Client: Which surface does my nanobody cover? The target is a bacterial GIY-YIG domain-containing protein.

Target: MFTVYVLKSLKNEKRYIGYTSKKLDIRLAEHNSGNSSWTRNNGPFQFVYQEEYQTKTEAIKREKFLKSGQGRKFLDQILKK

Starting nanobody: QVQLQESGGGLVQAGGSLRLSCAGSGRIDSSFILAWFRQAPGKEREFVSSISWSGRTIVYRDSVKGRFTIARDNAANAVYLQMNSLKPEDTAVYYCAAQDFDRVKTYWGQGTQVTVSS

In silico complex, binder last:
């Protein structure tokens, strides 16, 4: 089971799009731990959207779509920005 | 390459129900999310609902949650929108969409008019 997820920075409203095979609460805690310069500079984060997929390949392809211009427009609509 | 055809629109009284259908032709597989959007005159096209290939991920616009139900039939290349407790603000042209995340492309139907009278 793979989850494609969208985070929003509580600091600056930036979005992060990723995928994980981990439980989402664990993955969020990793992002909020500040282990990278990006997460330190832009955290803390909250989850705002998710989709579940059976395969890693599906998750990678959907992540790529959500990072595209079409995906951004879709996310804007469902997140009411 | 993918073509979508909506049907089931019409005129209905407030509080009534309609069921929209969308028939797809061409290859629609597990790399697709199917969705419904709508557009009222003078407004931008807005998201209504989406459903993944497996049916595991379903999303509704907040204003239709609890009133509308999306479903898909993969064998028939079809997606449906059951619309209950219709309100005048639901009046719009409803569009079926197929998001192909393998090719990074969205296919659109031509739309079906839904008119809800008070």
């Amino acid at each position: 089971m793979f989850t494609v997820y969208v985070l929003k920075s509580l600091k600056n409203e930036k979005r992060y799009i990723g995928y994980t095979s981990k439980k989402l609460d664990i993955r969020l805690a990793e992002h909020n731990s500040g282990n990278s310069s990006w997460t330190r500079n832009n955290g803390p984060f909250q989850f705002v959207y998710q989709e579940e997929y059976q395969t890693k390949t599906e998750a990678i392809k959907r992540e790529k779509f959500l990072k595209s211009g079409q995906g951004r427009k879709f996310l804007d609509q469902i997140l009411k920005k | 390459q993918v073509q979508l055809q909506e049907s089931g629109g019409g005129l209905v009284q407030a509080g009534g129900s309609l069921r929209l259908s969308c028939a797809g032709s061409g290859r629609i597989d597990s790399s697709f999310i199917l969705a419904w959007f709508r557009q009222a005159p003078g407004k931008e096209r807005e998201f209504v609902s989406s459903i993944s290939w497996s049916g595991r991920t379903i999303v509704y616009r907040d204003s239709v949650k609890g009133r509308f139900t999306i479903a898909r039939d993969n064998a028939a290349n079809a997606v449906y929108l059951q619309m209950n407790s219709l309100k005048p603000e639901d009046t719009a042209v409803y569009y079926c969409a197929a998001q192909d995340f393998d090719r990074v492309k969205t296919y659109w139907g031509q739309g079906t008019q839904v008119t809800v009278s008070s």

Consultant: It covers a helical face, including the target's K61, R62, F65 and F74, and the neighbouring strand around E51. Numbering runs sequentially along each chain, without an antibody scheme. All structures and affinities here are computed predictions, not measurements.

Client: What does S31Y do in CDR1? That serine only grazes the target's K61.

Consultant: Predicted affinity rises sharply, making this candidate the baseline. Y31 lies against the target's E58 and K61, its ring probably covering side-chain carbons that serine cannot reach.

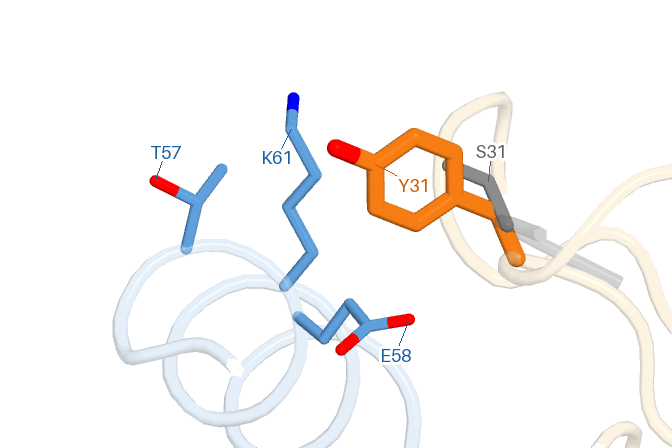
S31Y beside target T57, E58 and K61, with the old side chain gray, the new orange and the target's residues blue. In every panel, a dashed line is a polar contact in that particular model; the text counts only contacts that most of the models share.

Client: And Y31W, replacing that tyrosine against E58 and K61?

Consultant: Predicted affinity falls. Tryptophan keeps both contacts and adds the target's T57, but the binder's S30 loses its hydrogen bond to E58. The bulkier ring may shift the loop.

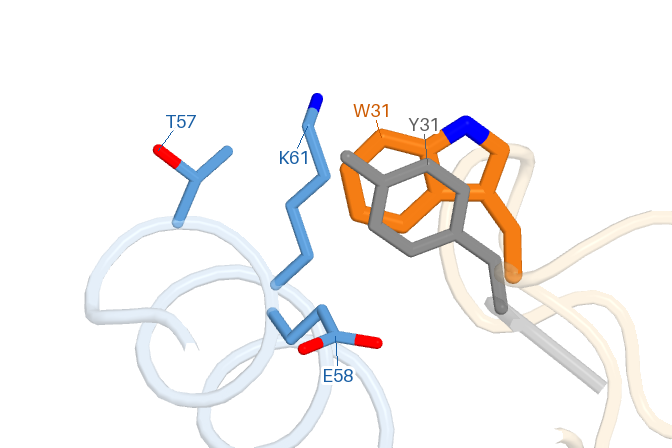
Y31W beside target T57, E58 and K61.

Client: What about S50T/D100E? S50 in CDR2 brushes the target's F74, and D100 in CDR3 brushes its F65.

Consultant: Predicted affinity falls steeply, and no reliable binding arrangement emerges. Both mutations are conservative, and either could be responsible.

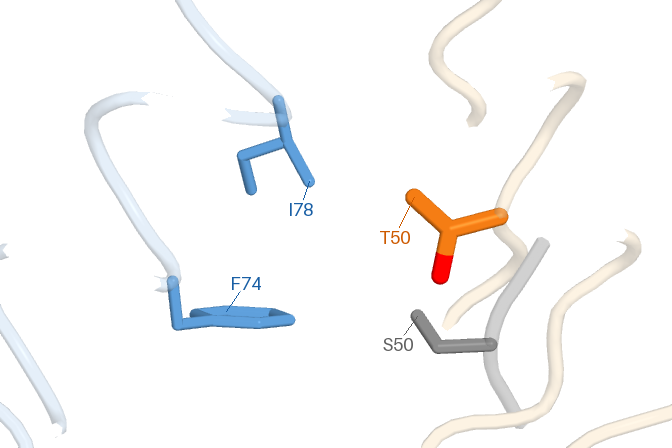
S50T beside target F74 and I78.

Client: How about S30K/Y31Q? S30 hydrogen-bonds to the target's E58, while Y31 rests on E58 and K61.

Consultant: This pair lowers predicted affinity. K30 touches E58 without a hydrogen bond or salt bridge, and Q31 hydrogen-bonds to K61 but leaves E58. That new bond apparently cannot repay the losses.

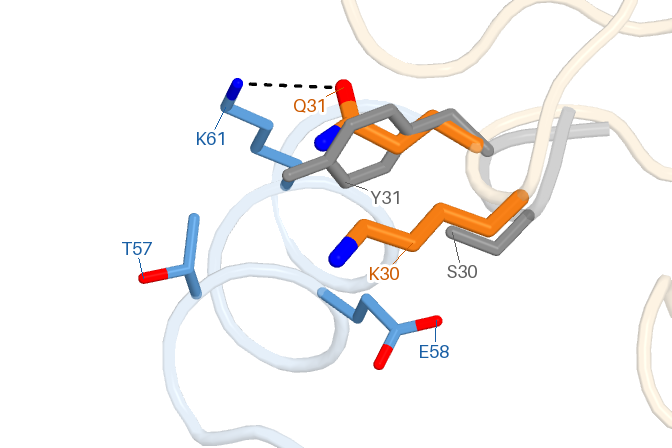
S30K/Y31Q beside target T57, E58 and K61.

Client: And I33L/F101Y? I33 in CDR1 touches the target's R62, and F101 in CDR3 sits among its Y53, E58, K61, R62 and F65.

Consultant: Predicted affinity holds about level, so the baseline stays. L33 keeps R62, while Y101 keeps K61, R62 and F65. Retaining a ring against those three may be enough.

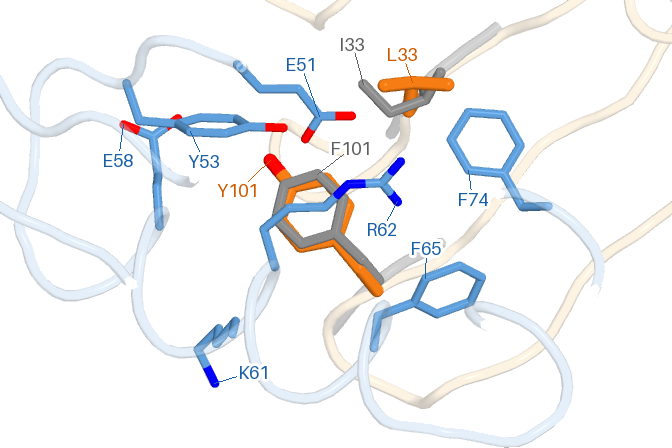
I33L/F101Y near target Y53, K61, R62 and F65.

Client: What happens with S50F/Q99L? S50 skims the target's F74. Q99, in CDR3, hydrogen-bonds to its R62 and contacts F65 and F74.

Consultant: There is a large fall in predicted affinity, with no dependable placement of the binder. Leucine cannot make that hydrogen bond and phenylalanine may crowd F74, but their effects are inseparable here.

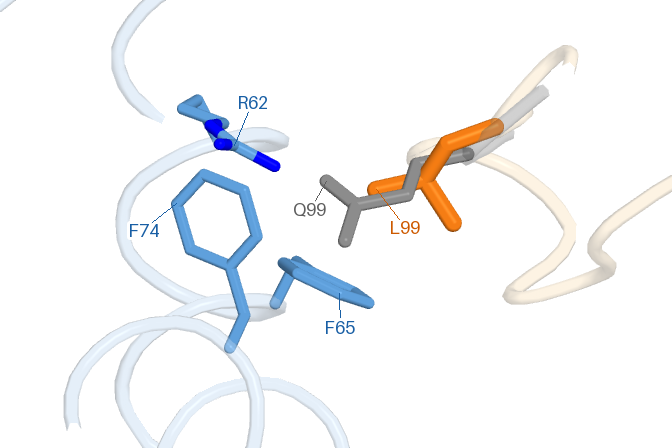
Q99L beside target R62, F65 and F74.

Client: And R56I/V104F? R56 in CDR2 touches the target's M1. V104 in CDR3 contacts its F65 and bonds to Q70 through the backbone.

Consultant: Predicted affinity rises, and both mutations enter the baseline. I56 contacts the target's M1, E52 and Q54. F104 keeps the backbone bond and spreads across K64, F65 and S68, while the binder's E44 gains a salt bridge to K80. Broader packing probably helps, though neither mutation can be credited alone.

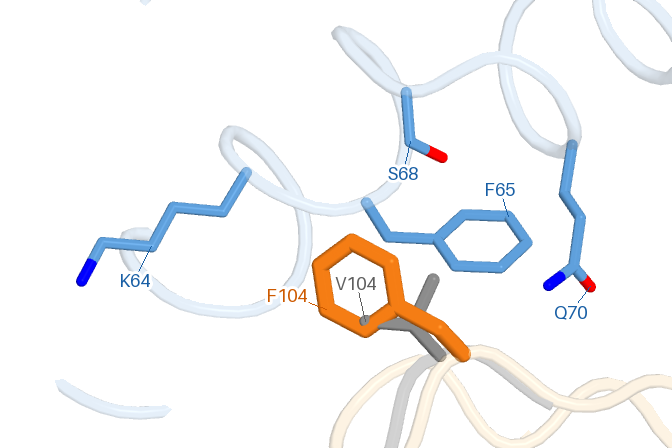
V104F beside target K64, F65, S68 and Q70.

Client: What about I33Y/D100V? I33 now just brushes the target's Y53 and R62, and D100 its F65.

Consultant: Predicted affinity falls heavily, leaving the complex too uncertain to interpret. Tyrosine adds bulk and valine removes a charge, and either might disturb the loops.

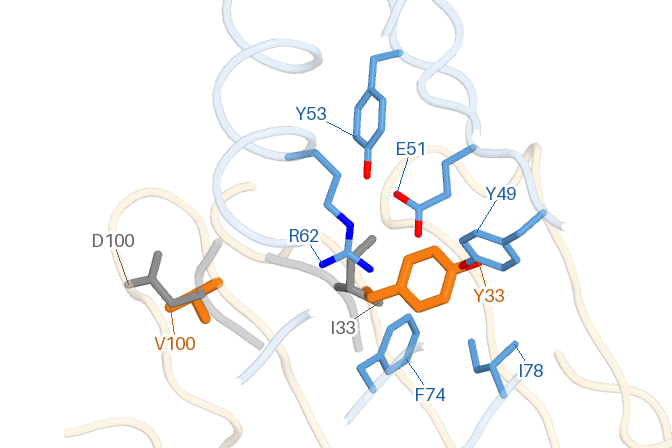
I33Y/D100V near target Y53, R62 and F74.

Client: And F101W alone, where phenylalanine meets the target's Y53, E58, K61, R62 and F65?

Consultant: It brings a steep fall in predicted affinity. Tryptophan touches the same residues, while the binder's I33 presses closer to R62 and I56 leaves M1. Crowding is possible, but these contacts hardly explain such a loss.

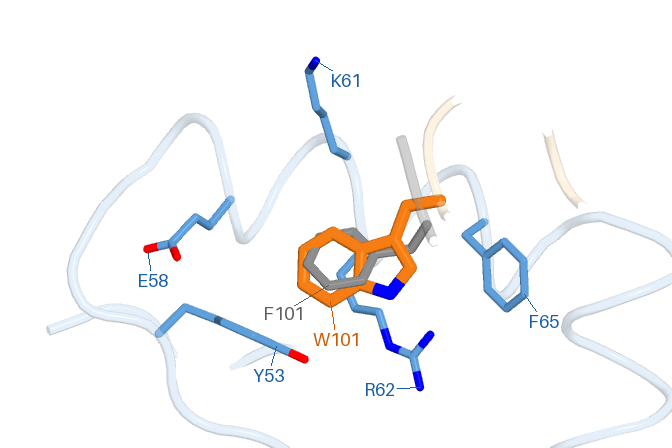
F101W beside target Y53, E58, K61, R62 and F65.

Client: How does I56F/F101L fare? I56 contacts the target's M1, E52 and Q54, and F101 occupies that same site by R62.

Consultant: Predicted affinity falls. F56 trades E52 for Y53, L101 retains only R62 and F65, and the binder's D102 stops packing against K61. Leucine probably underfills the site, although F56 may contribute.

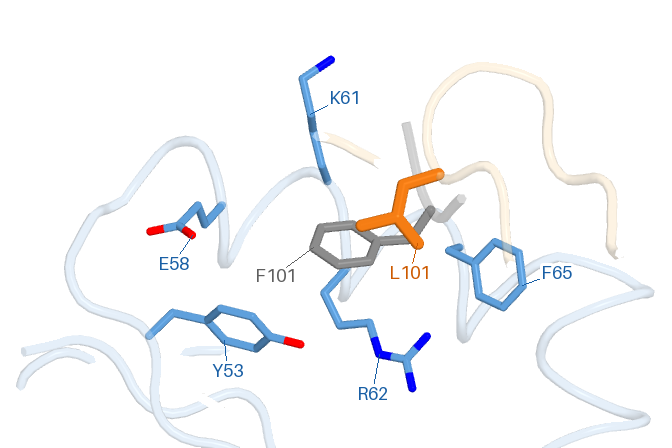
F101L beside target Y53, E58, K61, R62 and F65.

Client: And I33Y/T57N? I33 lightly touches the target's Y53 and R62. The binder's T57, in CDR2, contacts E51 and hydrogen-bonds to the E52 backbone.

Consultant: Predicted affinity barely moves, and the baseline stands. Y33 hydrogen-bonds to E51 and Y53 and N57 preserves the backbone bond, but the E44 salt bridge disappears. Since Y33 fits here, D100V becomes the likelier problem in the earlier pair.

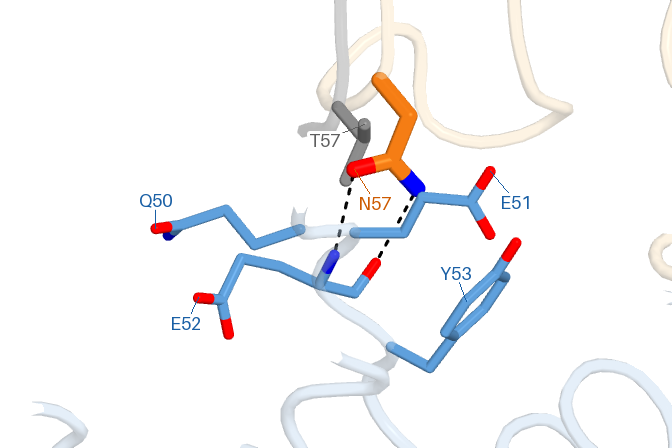
T57N beside target Q50, E51, E52 and Y53.

Client: What does Y31K do? The tyrosine currently covers the target's T57, E58 and K61.

Consultant: Predicted affinity falls sharply, and the binder finds no convincing position. Lysine gives up the flat ring and may be repelled by K61.

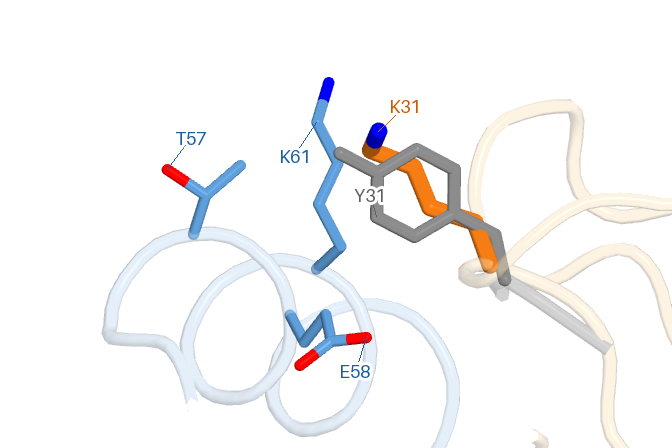
Y31K beside target T57, E58 and K61.

Client: And Y31H/T57Y? Y31 covers that same patch, while the binder's T57 touches E51 and bonds to the target's E52 backbone.

Consultant: The fall in predicted affinity is large. H31 scarcely reaches E58 and K61. Y57 hydrogen-bonds to the target's Q50 and E52, but the binder's I56 loses M1 and E52, and E44 its salt bridge. Thinner packing and a displaced CDR2 may both matter.

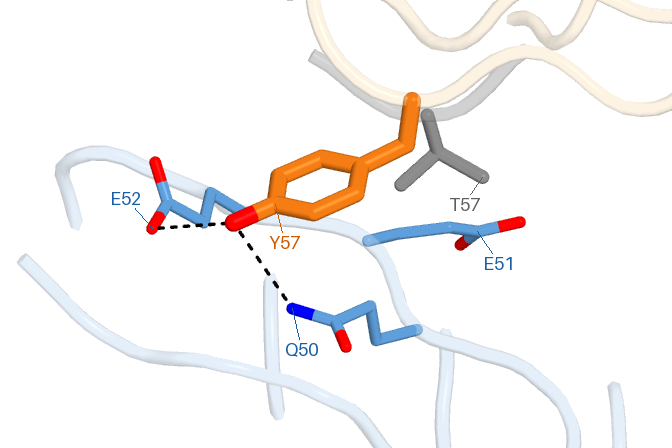
T57Y beside target Q50, E51 and E52, with the old binder laid onto the new pose.

Client: What about I33T/F101W? I33 grazes the target's Y53 and R62, and F101 contacts both, plus E58, K61 and F65.

Consultant: Predicted affinity rises, giving a new baseline. T33 hydrogen-bonds to R62 and W101 keeps the phenylalanine's contacts, though F104 loses its bond to Q70. Because F101W alone fares badly, I33T makes the difference, perhaps by leaving room for tryptophan while holding R62.

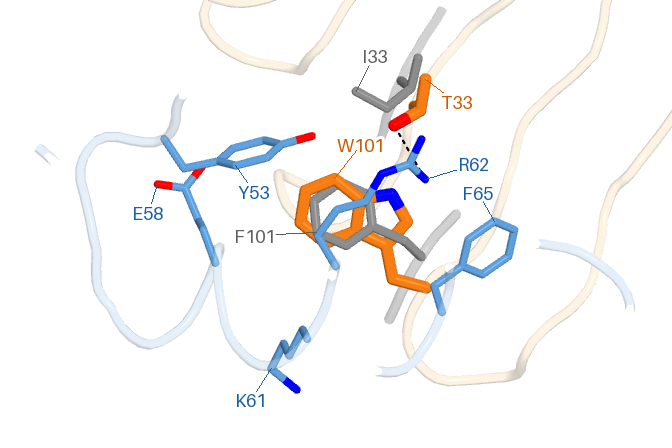
I33T/F101W beside target Y53, E58, K61, R62 and F65.

Client: And the binder's T57I, replacing the threonine that touches E51 and bonds to the target's E52 backbone?

Consultant: Predicted affinity falls a long way. Isoleucine contacts E51 and Y53 but has no hydroxyl for the backbone bond, which is the likely cost.

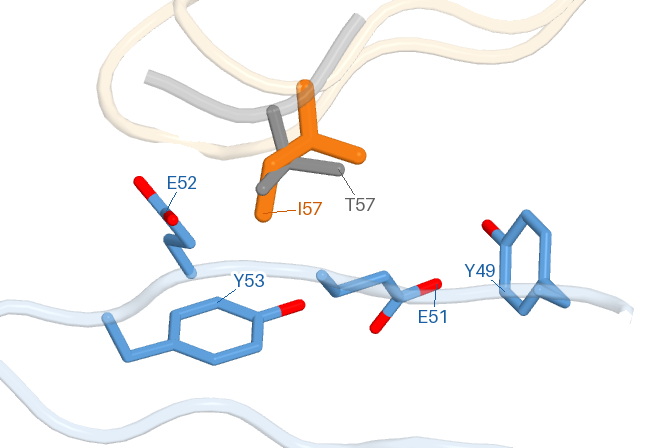
T57I beside target Y49, E51, E52 and Y53.

Client: How about Y31Q/S50I? Y31 spans the target's T57, E58 and K61, and S50 now rests against its F74.

Consultant: Together they lower predicted affinity. I50 still meets F74, but Q31 retains only K61. Losing the tyrosine plausibly hurts, although I50 may share the cost.

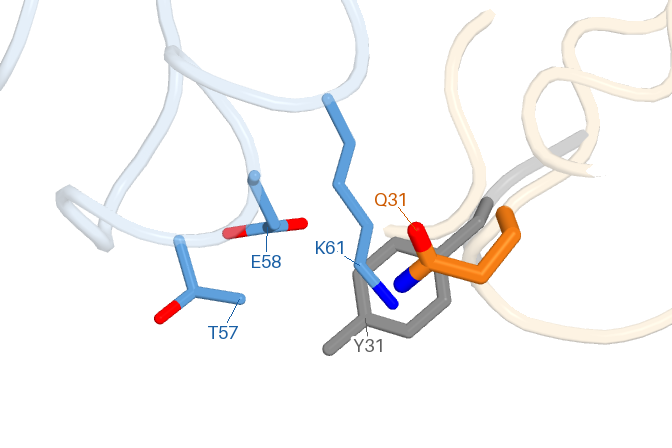
Y31Q beside target T57, E58 and K61.

Client: Which design comes out best?

Consultant: The baseline carrying S31Y/I33T/R56I/F101W/V104F. Its predicted affinity is far above the starting design's, and its interface is modelled with confidence.

Final nanobody: QVQLQESGGGLVQAGGSLRLSCAGSGRIDSYFTLAWFRQAPGKEREFVSSISWSGITIVYRDSVKGRFTIARDNAANAVYLQMNSLKPEDTAVYYCAAQDWDRFKTYWGQGTQVTVSS

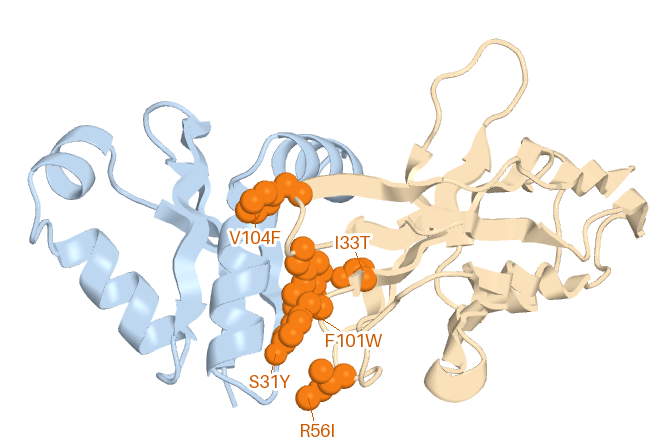
The final complex, target pale blue and binder pale orange, with side chains that differ from the start as orange spheres.

Client: So what does this target want from a binder?

Consultant: The predictions favor aromatic rings over its helical face. That means tyrosine at binder position 31 against E58 and K61, and a ring at 101 against K61, R62 and F65, with tryptophan favored only alongside T33. Phenylalanine at 104, over F65, is favored together with isoleucine at 56.

Polar contacts frame that packing. The binder's T33 and Q99 hydrogen-bond to R62, and D102 pairs with K61. Position 57 suits a small polar side chain that bonds to the target's E52 backbone. The framework contributes too, with F47 against F74 and I78.

The predictions argue against replacing Y31, or putting isoleucine or tyrosine at 57. Changes to S50, Q99 and D100 also warrant caution, although they appear only in pairs.